Client: The target is a FAS1-like dehydratase domain-containing protein from Chloroflexota, and the binder is a 63-residue minibinder. The target sequence is: MSQDVYEKVVAMVDEEAGPFEAPNEINRAMIRHWCEAMQDGNPLYSDEEYAKKSKYSGIIAPPQMVQAFCMAPLWPKRERHDPLGKAVQMMIDAGYSGVVATTTSHEYFRPMYLGDRLSFTIKFVSVSPEKTTRLGTGHFLTSEYTYRNQDDEVVCIQPFTVLMFKPQV
The starting binder sequence is: MEYTLEDTAKLPDGSEHKIIFTFYEEGGQAMVRVEKSERESEDAEWEDVNEFDAPAENASFVF

This is the structural model for those sequences.
Amino acid sequence: MSQDVYEKVVAMVDEEAGPFEAPNEINRAMIRHWCEAMQDGNPLYSDEEYAKKSKYSGIIAPPQMVQAFCMAPLWPKRERHDPLGKAVQMMIDAGYSGVVATTTSHEYFRPMYLGDRLSFTIKFVSVSPEKTTRLGTGHFLTSEYTYRNQDDEVVCIQPFTVLMFKPQV
Amino acid sequence: MEYTLEDTAKLPDGSEHKIIFTFYEEGGQAMVRVEKSERESEDAEWEDVNEFDAPAENASFVF
């Protein structure tokens, strides 16, 4: 059973989905909300006069906001048909009902500016062999997000790893 | 149960930003501790920028 699902998930490695477009241009309201929630006072994100004098010549979004701009709307509910989501569902059906994000990182090639419209593709990169962790026995699944701007230039590459585990009784 | 997520961003100028989220429960409420640090390059030491605790729903903008 679990060996069968593992083999099916391994077979999905390298599948890609997208592009998926961000619902909105990068905008001041979302930046302000992020900065409030993260208590981030960096003037590059809010002070137009300061940002214009900087090496960026304008307001930029905080580097870790890329995913926030690209979230699907919470309502109406929108299904994303991508290889990671498919693999995750197969793992859940096989009893790996625990899901936690473990690591992510962002490598930026360009700043995110006000007015940019992002899109992204998702590639399912890897699934680990079974491992025993404090949360339970499971697998690490890694996807790679590639974000591009309206000019089709790569802005950011983000690997994202989740642990899918069978909860301990 | 407590778990931690680390998010590191490498910028084009070589500097790096790191945010560590630690999710926990207190008094039946989901909470998150946020620790932010920065460094000028991969060869520099991390410098603490800020840390605080908040209700976990504040982290919904991150994921």
Everything said here about structure or binding is a computed prediction from modelled complexes of the two chains, not a measurement. Take T8I first, in the binder's first strand. Does it help, hurt, or come out neutral?

Consultant: It helps, by prediction. Thr8 pairs backbone to backbone with the target's His106, and Ile8 keeps that pairing. Nearby, the binder's Asn58 gains a side-chain hydrogen bond to the backbone of the target's Ala37, while Val62 loses its packing on Trp34. These shifts don't clearly explain the gain. T8I joins the running best.

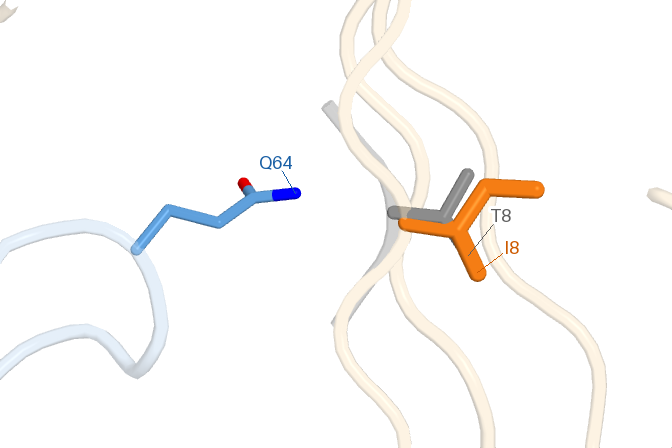
Close-up of T8I, with the old side chain gray, the new one orange and the target's Gln64 blue. These views use one predicted model apiece and draw its polar contacts as dashes; some don't hold up in repeat predictions, and the text doesn't count them.

Client: Next is K10Y, two residues along the same strand. Would that variant be a stronger or a weaker candidate?

Consultant: Neither; it's predicted to be equivalent. Lys10 bonds through its backbone to the target's His106 and Tyr108, and Tyr10 does the same. The new ring finds no lasting contact of its own, which fits a flat result. The running best keeps Lys10.

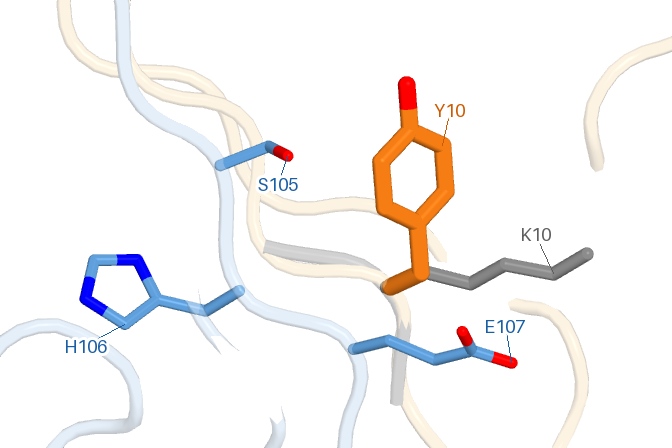
Close-up of K10Y beside the target's Ser105, His106 and Glu107.

Client: The next step combines E6I in the first strand with K18I and I19V in the second. What's your best estimate: does it strengthen, weaken or preserve binding?

Consultant: It weakens binding, by this estimate, and by a large margin. Ile19 packs on the target's Trp34, Met38 and Gln64, and Val19 holds none of them steadily. Ile6 keeps Glu6's backbone pairing with Thr104, and residue 18 has little contact before or after. The binder's Asp7 also loses its backbone hydrogen bond to Gln64. The shorter side chain at 19 is a plausible part of the problem, but the three mutations aren't separated. The running best is unchanged.

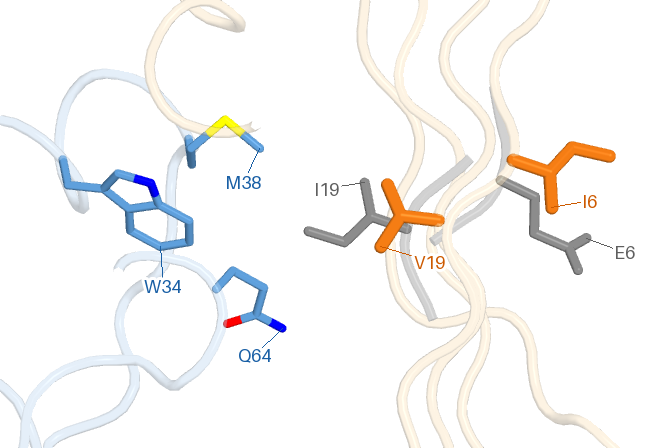
Close-up of E6I and I19V with the target's Trp34, Met38 and Gln64.

Client: Assume E2R, near the binder's start, and L5H, in the first strand, are introduced together. Is binding predicted to drop?

Consultant: Yes, it's predicted to drop, plainly though not drastically. Leu5 packs on the target's Ala101, Thr102 and Thr103, whereas His5 touches only Thr104. Glu2 has a backbone hydrogen bond to the target's Arg134 that Arg2 doesn't keep. Perhaps a polar ring suits Leu5's place less well than a greasy chain, but either mutation could be responsible. Neither is carried forward.

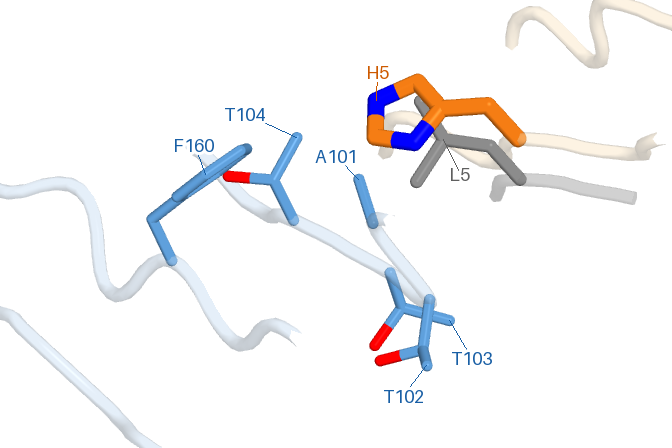
Close-up of L5H with the target's Ala101, Thr102, Thr103, Thr104 and Phe160.

Client: K10Y returns, now paired with N58Y in the loop near the binder's end. Does the pair favour binding or disfavour it?

Consultant: It favours it, according to the prediction. Tyr10 again preserves the backbone bonds to His106 and Tyr108. Asn58 packs on the target's Ala37 and bonds to its backbone through the side chain; Tyr58 keeps only the packing. Elsewhere, the binder's Asp7 gains a hydrogen bond to Gln64. Since K10Y alone changes nothing much against this same design, N58Y or the combination is the likelier source, though the contacts at 58 don't show why. Both mutations are carried forward.

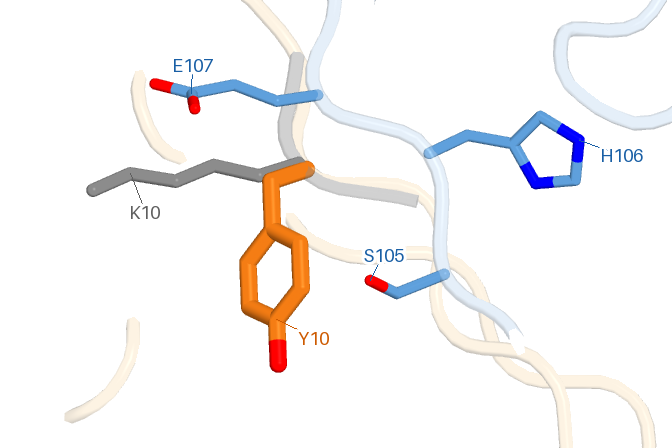
Close-up of K10Y, here made together with N58Y, beside the target's Ser105, His106 and Glu107.

Client: Now A9V and L11W at the end of the first strand, with P12I in the loop just after it. What's the likely effect?

Consultant: Likely a gain in binding. Ala9 packs on the target's Gln64 and Tyr108, and Val9 adds Pro63 and His106. Trp11 keeps Leu11's packing on Pro63 and Tyr108, extends it to Tyr56 and Pro111, and forms a hydrogen bond to Tyr56. Ile12 keeps Tyr108, Phe109 and Arg110 and adds Pro111. The binder's Asp7 lets go of Gln64 in exchange. Larger nonpolar side chains probably cover this patch better, but the three can't be ranked against each other. All join the running best.

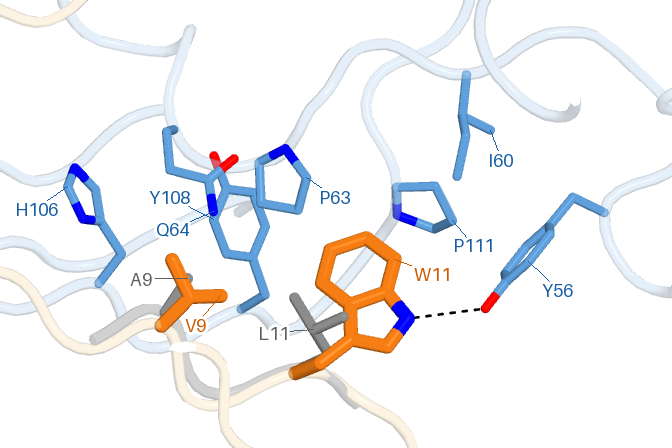
Close-up of A9V and L11W with the target's Tyr56, Ile60, Pro63, Gln64, His106, Tyr108 and Pro111.

Client: Rate F61G, in the loop near the binder's end: helps, hurts, or neutral?

Consultant: Neutral, by prediction. Phe61 packs on the target's Ala37, while Gly61 merely grazes Ala68 and Met71. Giving up a whole aromatic ring at no predicted cost suggests that Phe61 contributes little in this design. The running best keeps Phe61 all the same.

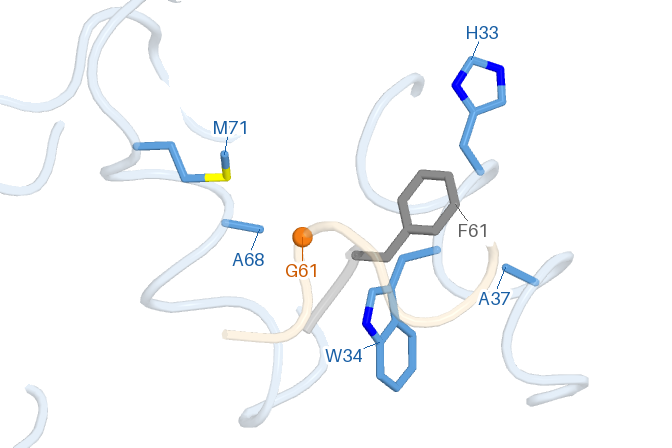
Close-up of F61G with the target's His33, Trp34, Ala37, Ala68 and Met71.

Client: Would a variant with I19P in the second strand and V34A in the third be a stronger or a weaker candidate?

Consultant: Much weaker, the prediction says. Ile19 packs on the target's Met38 and Gln64, and Pro19 keeps only Gln64. Residue 34 grazes Met38 before and after. In the first strand, Ile8 loses its backbone pairing with Thr104, and Tyr3 and Leu5 each lose a contact. Proline generally fits strands poorly, so I19P is the natural suspect, though V34A isn't tested apart from it. Neither is kept.

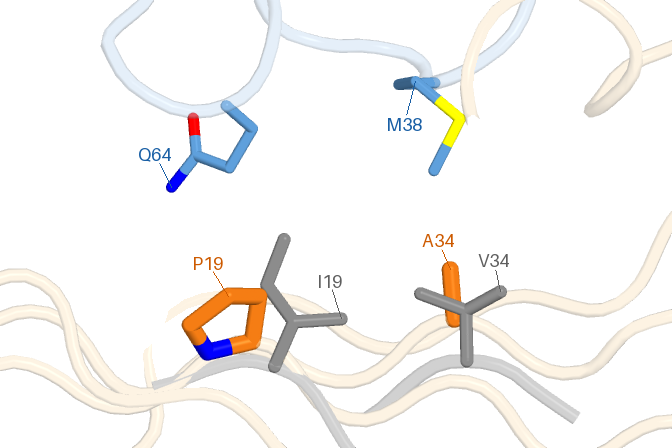
Close-up of I19P and V34A with the target's Met38 and Gln64.

Client: The next step has four mutations: I8T in the first strand, K18L and F21Y in the second, and N50Q in the fourth. Do they strengthen, weaken or preserve binding, at your best estimate?

Consultant: They strengthen it, by this estimate. Thr8 keeps Ile8's backbone pairing with the target's Thr104 and His106. Residue 18 has no lasting contact either way, and Tyr21 packs on Met38 just as Phe21 does. The clearest change is at 50: Asn50 only grazes Met38 and Gln39, while Gln50's side chain bonds to the backbone of Gln39. Its extra length may help it reach, but the gain belongs to the set. All four enter the running best, so position 8 is threonine again.

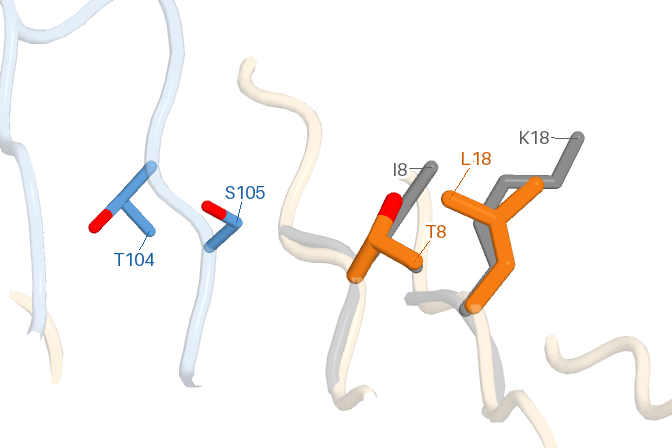
Close-up of I8T and K18L with the target's Thr104 and Ser105.

Client: Assume E2D, L5M, Y10S and W11Y are introduced together, the last three all in the first strand. Is binding predicted to drop?

Consultant: Yes, it's predicted to drop a long way. Trp11 bonds to the target's Tyr56 and packs on Tyr56, Ile60, Pro63, Tyr108 and Pro111; Tyr11 keeps only Pro63 and Tyr108. Asp2 loses Glu2's backbone bond to Arg134. Met5 holds all of Leu5's contacts and adds Thr104, while Ser10 keeps the backbone pairing but swaps Ser105 for Glu107. The smaller ring at 11 probably matters, though nothing isolates it. The running best stands.

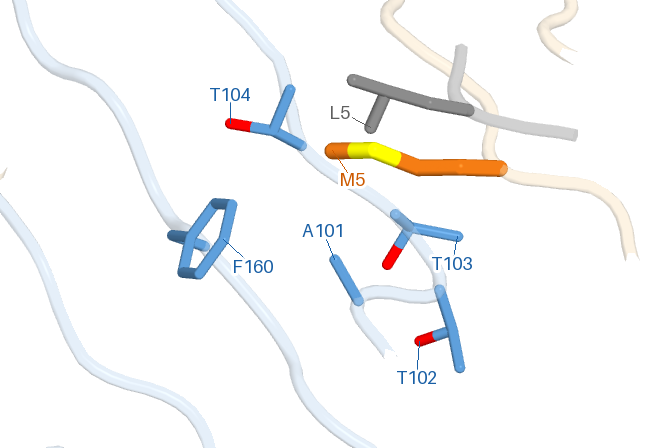
Close-up of L5M with the target's Ala101, Thr102, Thr103, Thr104 and Phe160.

Client: A59F is a single mutation in the loop near the binder's end. Does it favour binding or disfavour it?

Consultant: Neither, as far as the prediction shows. Ala59 has no lasting contact, and Phe59 packs on the target's Ala37 and Met38. Meanwhile Tyr58 comes off Ala37 and Phe63 comes off Ala101, so the new contacts may simply be offset by the lost ones. The running best keeps Ala59.

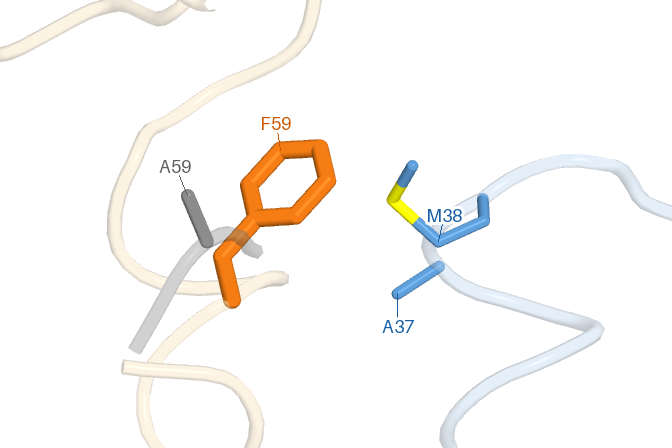
Close-up of A59F with the target's Ala37 and Met38.

Client: What's the likely effect of Y10K, I12P, Y58N and F61G together? The first three restore starting residues.

Consultant: Likely a loss in binding, a plain one. Lys10 keeps the backbone pairing but drops Ser105. Pro12 holds the target's Tyr108 and Phe109 but loses Arg110 and Pro111. Asn58 regains its side-chain bond to the backbone of Ala37, and Gly61 gives up Phe61's packing on Trp34. The binder's Trp11 also loses Tyr56. In earlier designs, exchanging Lys10 for Tyr10 and F61G each made little difference alone, so suspicion leans towards 12, 58 or the combination. None is carried forward.

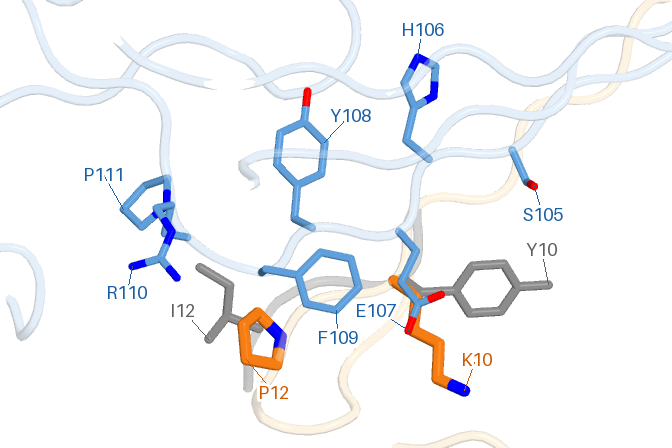
Close-up of I12P and Y10K with the target's Ser105, His106, Glu107, Tyr108, Phe109, Arg110 and Pro111.

Client: Next come L5I, T8K and W11L in the first strand, with H17V in the second. Helps, hurts, or neutral?

Consultant: Hurts, and the predicted loss is large. The modelling can't place this variant reliably on the target, so there are no new contacts to compare. At stake are Leu5's packing on Ala101, Thr102 and Thr103, Thr8's backbone pairing, and Trp11's broad contact around Tyr56 and Pro63; His17 has no lasting contact to lose. Removing the aromatic ring at 11 is a reasonable suspect, but only that. The running best is unchanged.

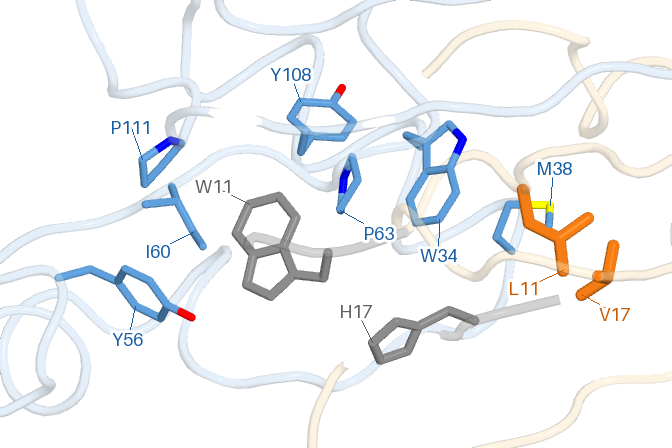
Close-up of W11L and H17V, the variant laid onto the earlier design's pose, with the target's Trp34, Met38, Tyr56, Ile60, Pro63, Tyr108 and Pro111.

Client: Would Y10W in the first strand with Q50E in the fourth make a stronger or a weaker candidate?

Consultant: A far weaker one, by prediction. Trp10 keeps Tyr10's backbone pairing and its packing on Ser105, and adds Glu107. Glu50 loses Gln50's bond to the backbone of Gln39. Around them, Val9 comes away from Pro63 and Gln64, and Ile19 from Met38. Those losses fit a weaker interface, but they don't show which mutation causes them. Neither is adopted.

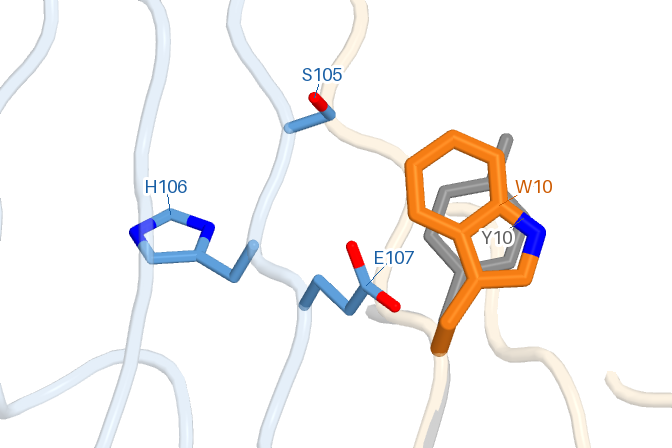
Close-up of Y10W with the target's Ser105, His106 and Glu107.

Client: A59F comes back, this time with V62F in the same loop. Does the pair strengthen, weaken or preserve binding?

Consultant: It strengthens binding, by this estimate. Phe59 again packs on Ala37 and Met38. Val62 only grazes the target's Gln67, whereas Phe62 packs on His33 and Trp34. Tyr58, Phe61 and Phe63 each lose a contact. A59F alone is neutral against this same design, so V62F or the pairing likely supplies the gain, perhaps because an aromatic ring suits the surface by Trp34. Both join the running best.

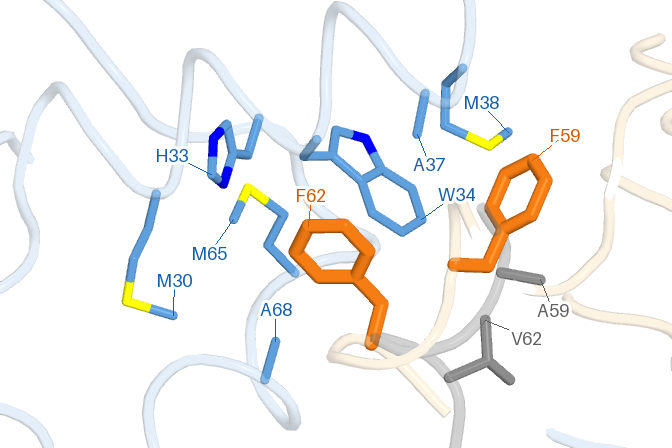
Close-up of V62F and A59F, the old binder laid onto the new pose, with the target's Met30, His33, Trp34, Ala37, Met38, Met65 and Ala68.

Client: Assume F52Y in the fourth strand and Y58F in the end loop. Is binding predicted to drop?

Consultant: Yes, a plain drop is predicted. Yet Tyr52 keeps Phe52's packing on the target's Met38 and Gln39 and adds side-chain bonds to the backbone of Ala37 and Met38. Residue 58 grazes Ala37 either way. The contacts don't explain this result. The running best keeps Phe52 and Tyr58.

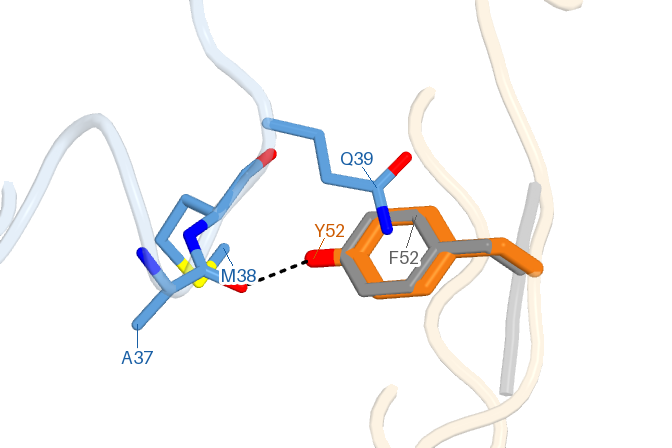
Close-up of F52Y with the target's Ala37, Met38 and Gln39.

Client: Now T4P, L5V and T8S in the first strand, plus Y21V in the second. Do they favour binding or disfavour it?

Consultant: They disfavour it, with a large predicted loss. Again the model gives no trustworthy placement, so the new contacts are unknown. Beforehand, Leu5 packs on Ala101, Thr102 and Thr103, Thr8 pairs with Thr104 and His106, Tyr21 packs on Met38, and Thr4 makes only slight contact. Proline in a pairing strand is a likely source of trouble, but it isn't tested alone. Nothing changes in the running best.

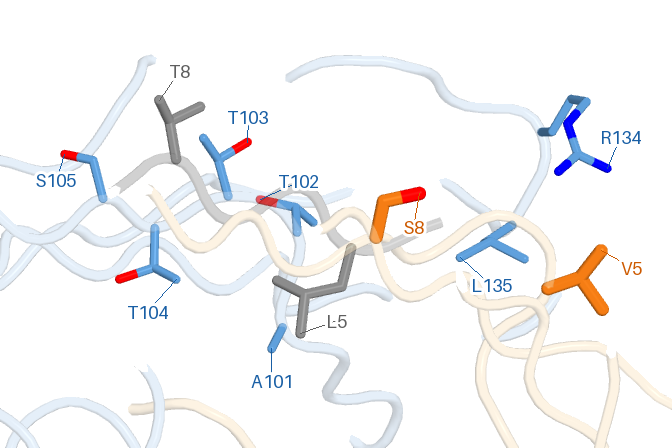
Close-up of L5V and T8S, the variant laid onto the earlier design's pose, with the target's Ala101, Thr102, Thr103, Thr104, Ser105, Arg134 and Leu135.

Client: What's the likely effect of Y3H, V9A, I12P and F62V together?

Consultant: Likely a loss in binding, and a large one. His3 still packs on the target's Val100. Ala9 keeps only Tyr108 of Val9's four contacts, Pro12 loses Arg110 and Pro111, and Val62 merely grazes Trp34 and Gln67. Trp11 also loses Tyr56 and Ile60. Three of the mutations trim nonpolar bulk, which probably explains much of the fall, in unknown shares. The running best stays as it is.

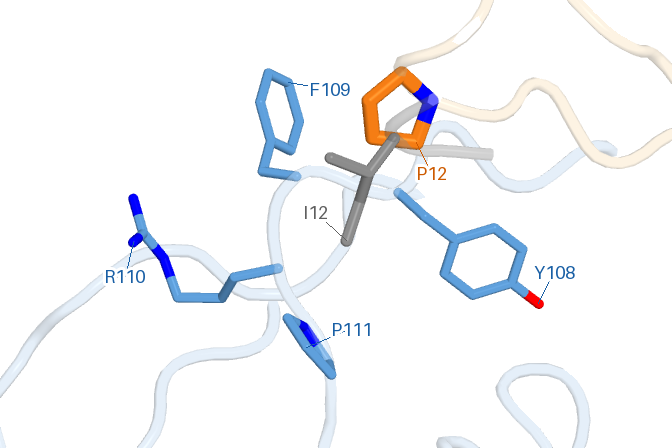
Close-up of I12P with the target's Tyr108, Phe109, Arg110 and Pro111.

Client: Which design is the overall best, then?

Consultant: The one completed by A59F and V62F. It's predicted to be a far stronger binder than the starting design.
Its sequence is: MEYTLEDTVYWIDGSEHLIIYTFYEEGGQAMVRVEKSERESEDAEWEDVQEFDAPAEYFSFFF

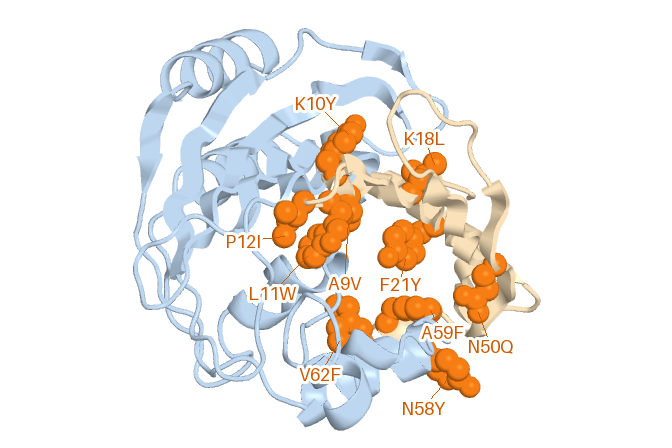
The whole final complex, target pale blue and binder pale orange, with the side chains that differ from the start as orange spheres.

Client: What does this target want from a binder?

Consultant: The predictions favor a first strand that pairs through its backbone with the target's Thr102, Thr104, His106 and Tyr108, with nonpolar side chains around it. Leucine fits position 5; histidine, methionine, isoleucine and valine there all sit in losing sets. Valine at 9, tryptophan at 11 and isoleucine at 12 arrive together in a gain, and sets that undo or shrink them lose. Position 10 is more forgiving: lysine and tyrosine look equal when tested alone, though serine and tryptophan appear in losing sets. Position 8 accepts threonine or isoleucine.

Around the target's Trp34 and Met38, keep isoleucine at 19, since both valine and proline there come with large losses. Phenylalanine at 62 looks valuable, while at 59 it's neutral alone. Glutamine at 50 suits the backbone of Gln39, and phenylalanine at 52 is the safer choice, for reasons the contacts don't reveal. Phe61 seemed dispensable when tested alone.

Avoid proline in the pairing strands, small side chains at 9 and 11, and replacements for Glu2, whose backbone bond to Arg134 disappears with arginine or aspartate. Most of these warnings come from mutations made together, so treat them as leanings rather than rules.